Researcher: The target is the gas vesicle accessory protein GvpU from Hyalangium: MADKAATGQQQSADEIHRLWQRGSTQDRFLQTLSNLLEQMYPNSKLGVPVTLSTGGMLVSGQLISAQWYFEQVGQQLTQAPAPAPAFAKITERFGKAIKSALDASNNGENQNYDPNFVHLMDAKFYTPGQQPIPSQQGGILWRGRISAVDGLTIGGLTSGM

The starting minibinder is: MSEKEKKKQKNFLSLISEYTDDPEIMKLARKAFKAALKAKGGNEKAIKEAKKALLKLIYKLIS

How does it sit?

Modeller: Every structure and outcome here is computed, not measured. The binder's first helix lays Phe12, Leu15, Ile16 and Tyr19 along the target helix bearing Thr32, Leu36 and Met40. Its second reaches target Met40 and Asn43. Its third covers target Phe29, Leu33, Leu46, Val48 and Ile154.

Researcher: Lys8Thr, Phe12Tyr, Glu18Lys and Ala50Ser change residues contacting target Tyr41, Leu36, Arg28 and Leu46, respectively. Good idea or bad?

Modeller: Bad idea; predicted binding drops. Ser50 gains a hydrogen bond to target Tyr41, but position 8 loses its own, and the Arg28 salt bridge disappears. Those losses may contribute.

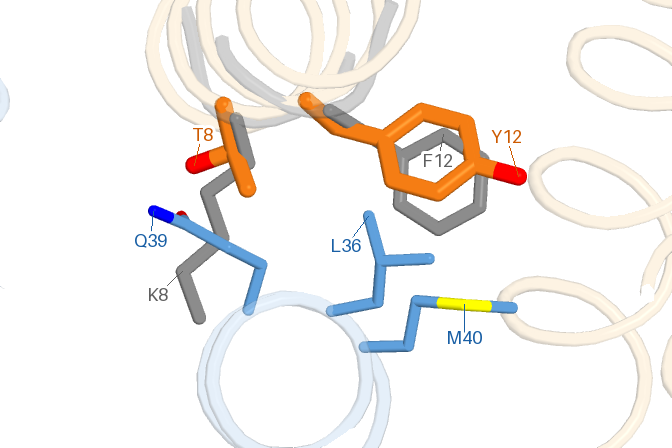
Phe12Tyr and Lys8Thr, with old side chains gray, new ones orange, and target Leu36, Gln39 and Met40 blue. Only one of the repeated predictions is pictured each time, with dashes for its possible hydrogen bonds; the description keeps to bonds found in a majority of the models.

Researcher: Describe the affinity change from Leu15Asn, Tyr19Phe, Lys40Glu and Lys51Arg. Leu15 touches target Asn35 and Leu36, Tyr19 and Lys40 hydrogen-bond to Thr32 and Asn43, and Lys51 grazes Leu46.

Modeller: Predicted affinity falls. Asn15 hydrogen-bonds to target Asn35, perhaps too little compensation for losing the Leu36 packing and the Thr32 bond.

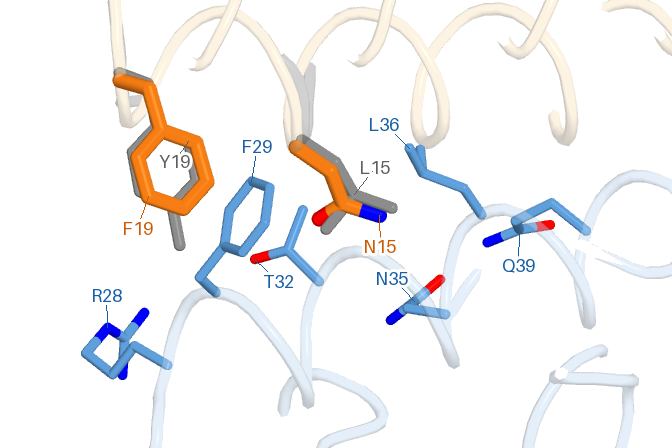
Tyr19Phe and Leu15Asn beside target Phe29, Thr32, Asn35 and Leu36.

Researcher: Phe12 lies against target Leu36, Gln39 and Met40, binder Leu37 meets Asn43, and Phe33 and Leu55 skim the surface. Is Phe12Tyr with Phe33Val, Leu37Val and Leu55His worse than the baseline?

Modeller: Yes, predicted to be far worse, with no reliable placement. Shrinking or polarizing hydrophobic residues might disturb the binder's core.

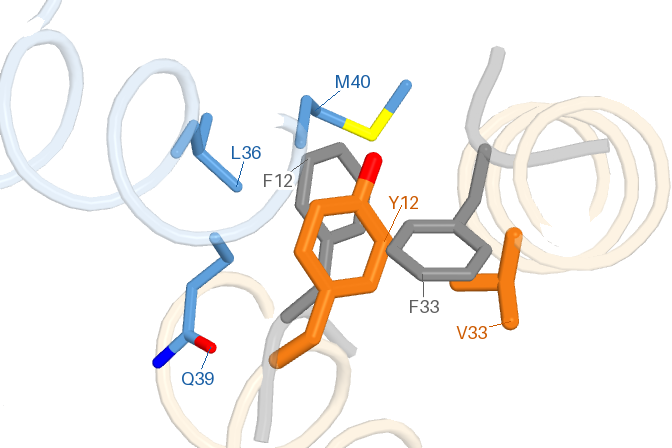
Phe12Tyr and Phe33Val near target Leu36, Gln39 and Met40.

Researcher: Tell me plainly whether Phe12His, Leu15Met, Ile16Glu and Leu55Gln help or harm. The first three positions surround target Leu36; Leu55 brushes Val48.

Modeller: They greatly harm predicted binding, and the pose is uncertain. Polar side chains probably suit this greasy patch poorly.

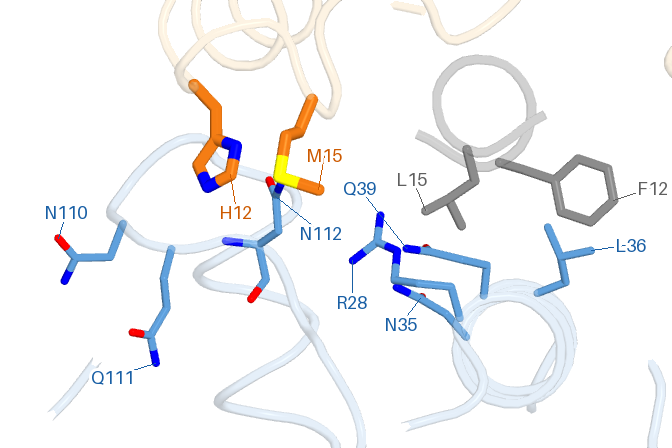
Leu15Met and Phe12His near target Asn35, Leu36 and Gln39.

Researcher: Tyr19Phe, Leu37Phe, Lys51Phe and Ile62Val alter neighbours of target Thr32, Asn43, Leu46 and Phe29. Good idea or bad?

Modeller: Bad idea; predicted binding drops sharply. Without a trustworthy pose, contacts cannot explain why.

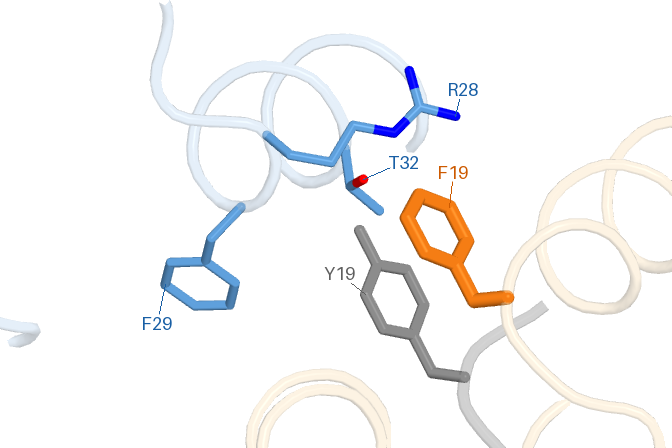
Tyr19Phe beside target Arg28, Phe29 and Thr32.

Researcher: How does affinity change with Glu44Lys, Ala46Asp and Ile58Val? Of these third-helix residues, only Ile58 steadily touches the target, at Leu33, Val48 and Ile154.

Modeller: Predicted affinity holds steady, so the start remains the baseline. Val58 keeps target Leu33 and Ile154, suggesting a smaller branched side chain suffices.

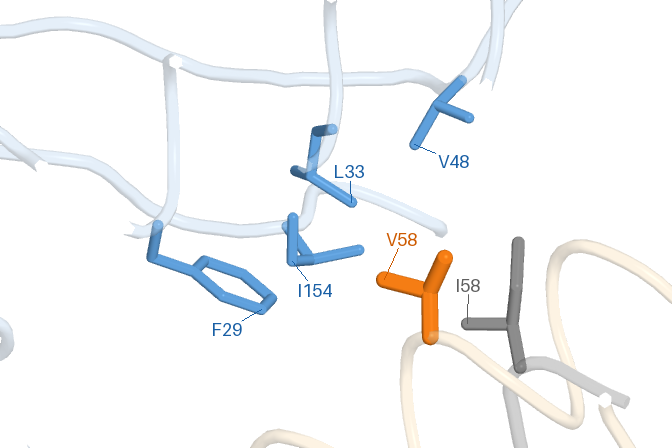
Ile58Val among target Leu33, Val48 and Ile154.

Researcher: Is the Tyr19Trp, Leu37Val and Leu54Phe variant worse? Tyr19 contacts target Thr32, binder Leu37 meets Asn43, and Leu54 touches Met40 and Val48.

Modeller: No, it's predicted to be better, and becomes the baseline. Trp19 keeps the Thr32 hydrogen bond while covering target Arg28 and Phe29. Phe54 adds target Leu36 and Leu37. Larger aromatics plausibly fill the surface better, though no substitution is isolated.

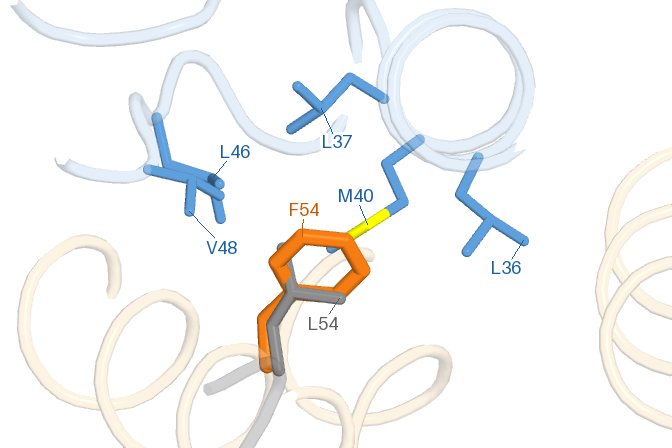
Leu54Phe among target Leu36, Leu37, Met40 and Val48.

Researcher: Do Glu5His, Ala36Ser, Ala39Gly and Ile58Leu help or harm? The first three positions touch target Asn43, Met40 and Ser44; Ile58 meets Leu33 and Ile154.

Modeller: They harm predicted binding severely. Gly39 loses target Ser44, and Leu58 trades Ile154 for Val48. Serine and glycine may also destabilize the second helix.

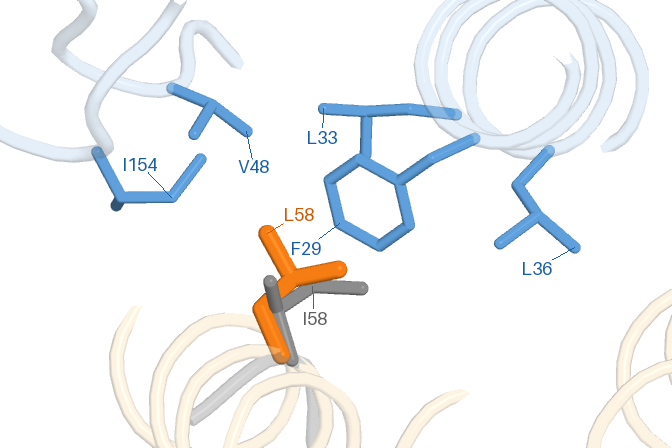
Ile58Leu among target Leu33, Val48 and Ile154.

Researcher: Glu18Asp, Trp19Tyr, Phe54His and Leu55Phe replace partners of target Arg28, Phe29, Leu36 and Pro49. Good idea or bad?

Modeller: Bad idea; predicted binding plunges, leaving no dependable pose. Burying polar histidine among the target's leucines is one possible cause.

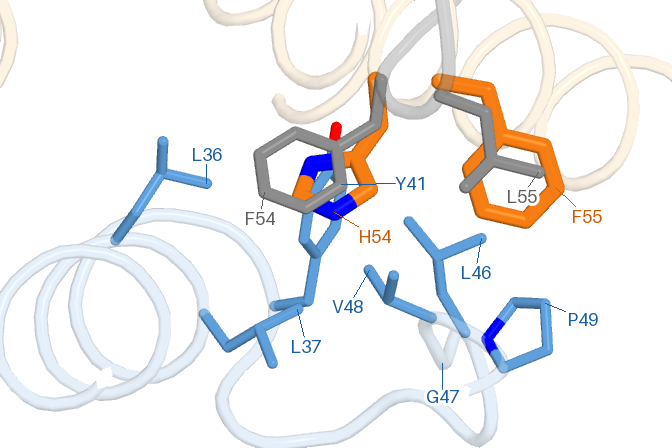
Phe54His and Leu55Phe near target Leu36, Leu37, Val48 and Pro49.

Researcher: Describe the effect of Lys4Glu, Lys8Arg, Ile47Phe and Ile62Ala. Lys4 pairs with target Asp103 near Lys99, Lys8 bonds to Tyr41's backbone, Ile47 grazes Lys45, and Ile62 touches Phe29.

Modeller: Predicted affinity rises, and all four carry forward. Arg8 adds packing against target Gln39, Phe47 reaches Leu46, and Ala62 retains Phe29. Glu4 pairs with Lys99 but sits near like-charged Asp103, so added packing may matter more than charge.

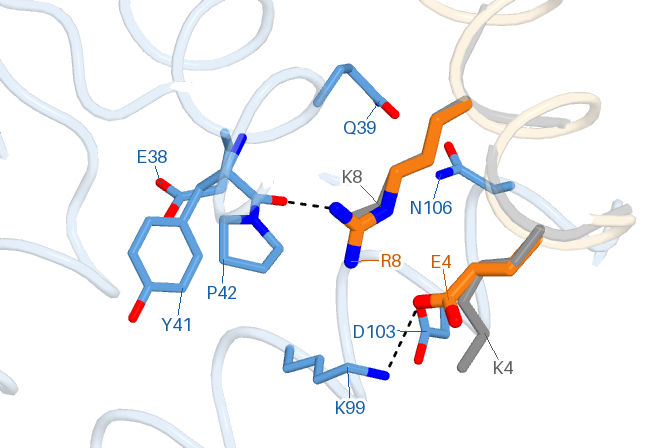
Lys8Arg and Lys4Glu near target Gln39, Tyr41, Lys99 and Asp103.

Researcher: Is Glu4Lys with Lys7Gly, Trp19Phe and Phe47Arg worse than this baseline? The current residues engage target Lys99, Asn107, Thr32 and Leu46.

Modeller: Yes, far worse in the predictions. The Lys99 salt bridge, hydrogen bonds to Asn107 and Thr32, and position 47's packing all vanish; the losses probably add up.

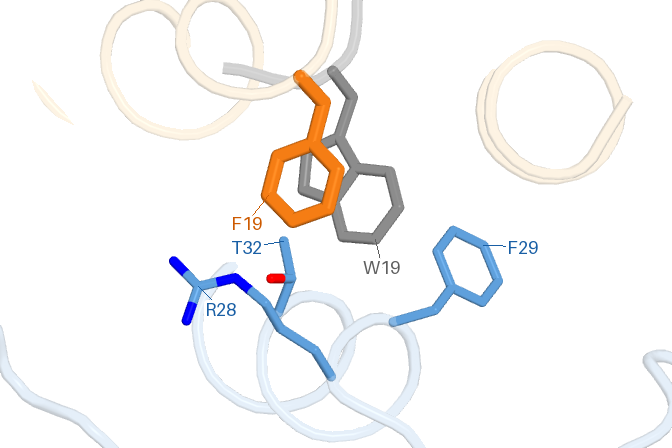
Trp19Phe beside target Arg28, Phe29 and Thr32.

Researcher: Plainly, do Glu5Thr, Leu15Met, Leu55Lys and Leu61Val help or harm? Glu5 hydrogen-bonds to target Asn43, and the leucines touch Leu36, Val48 and Phe29.

Modeller: They do great harm to predicted binding, and no convincing pose emerges. A charge beside hydrophobic target Val48 could be costly.

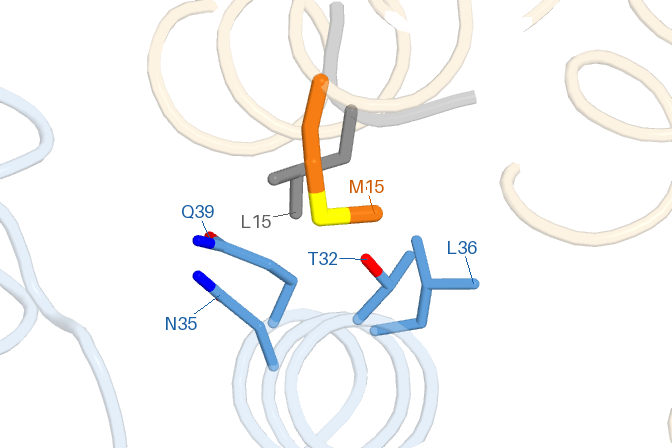
Leu15Met near target Thr32, Asn35 and Leu36.

Researcher: Gln9Phe, Asn11Lys, Phe33Met and Ile58Val: good idea or bad? Gln9 lacks a steady partner, Asn11 hydrogen-bonds to target Asn106, Phe33 touches Met40, and Ile58 meets Leu33 and Ile154.

Modeller: Good idea; predicted affinity rises, making this the baseline. Lys11 hydrogen-bonds to target Asn112, both Lys11 and Met33 reach Gln39, and Val58 adds Val48. Phe9 makes no lasting contact. Broader coverage may explain the joint gain.

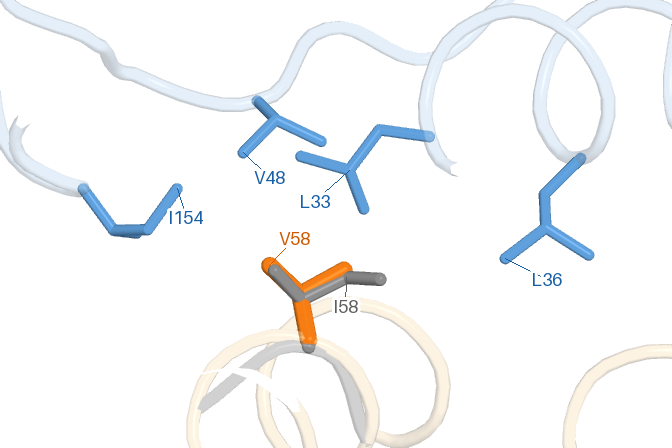
Ile58Val among target Leu33, Leu36, Val48 and Ile154.

Researcher: What happens to affinity with Glu4Asp, Phe12His, Phe47Thr and Lys51Leu? Glu4 pairs with target Lys99, Phe12 covers Leu36, Gln39 and Met40, and the others touch Leu46.

Modeller: Predicted affinity falls steeply, with the placement unresolved. Losing both phenylalanines probably strips away useful hydrophobic surface.

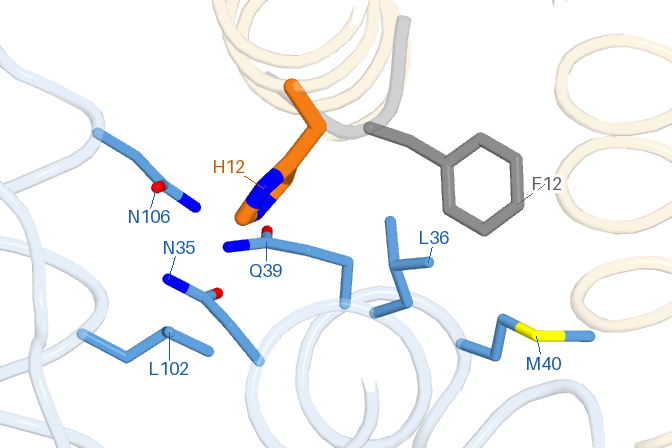
Phe12His near target Leu36, Gln39 and Met40.

Researcher: Is the Glu4Val, Glu18Gly, Ala39Gln and Lys40Pro variant worse? Apart from Glu4's bridge to target Lys99, these residues make only glancing contact.

Modeller: Yes, predicted to be much worse. Pro40 meets target Asn43, but the bridge goes, as do binder backbone hydrogen bonds to Asn43 and Ser44. Glycine and proline may unsettle the backbone.

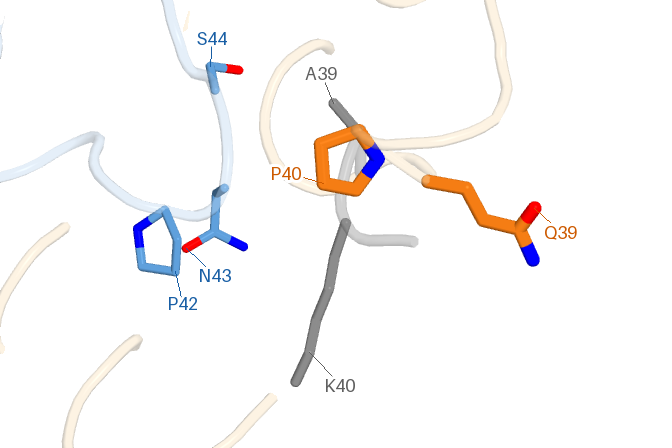
Ala39Gln and Lys40Pro beside target Pro42, Asn43 and Ser44.

Researcher: Do Trp19Asp, Lys40Pro and Ala50Tyr help or harm? Trp19 covers target Arg28, Phe29 and Thr32, while Lys40 skims Asn43 and Ala50 skims Ser44 and Leu46.

Modeller: They harm predicted binding. Tyr50 settles against target Met40, Ser44 and Leu46, but Asp19 holds no steady contact. Losing tryptophan's broad face likely outweighs the gain.

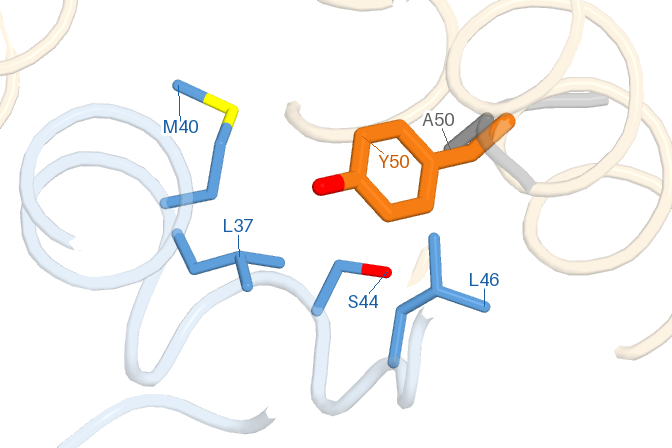
Ala50Tyr near target Met40, Ser44 and Leu46.

Researcher: Which design is best overall?

Modeller: The one carrying Lys4Glu, Lys8Arg, Gln9Phe, Asn11Lys, Tyr19Trp, Phe33Met, Leu37Val, Ile47Phe, Leu54Phe, Ile58Val and Ile62Ala. It is predicted to bind far better than the start, with a confidently modelled interface.

Its sequence is: MSEEEKKRFKKFLSLISEWTDDPEIMKLARKAMKAAVKAKGGNEKAFKEAKKAFLKLVYKLAS

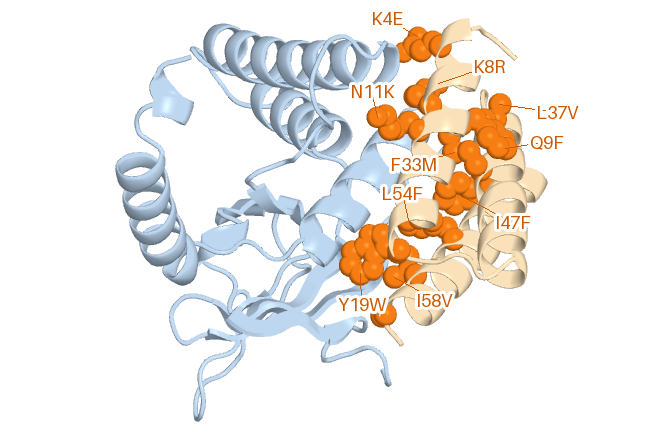
The final complex, with target pale blue, binder pale orange and substituted side chains as orange spheres.

Researcher: What does this target want from a binder?

Modeller: The predictions favor a broad hydrophobic centre: binder Phe12, Leu15, Ile16 and Phe54 around target Leu36, Phe47 against Leu46, and Leu55 and Val58 over Val48. At binder position 19 they favor tryptophan, which both covers target Phe29 and hydrogen-bonds to Thr32. Around the rim they favor polar partners: binder Glu4, Lys7, Arg8 and Lys11 for target Lys99, Asn107, Tyr41's backbone and Asn112, respectively.

They disfavor variants with histidine or tyrosine at binder position 12, polar residues at 15, 16, 54 or 55, or glycine in the helices and proline at 40. Because substitutions come in groups, each preference remains an inference.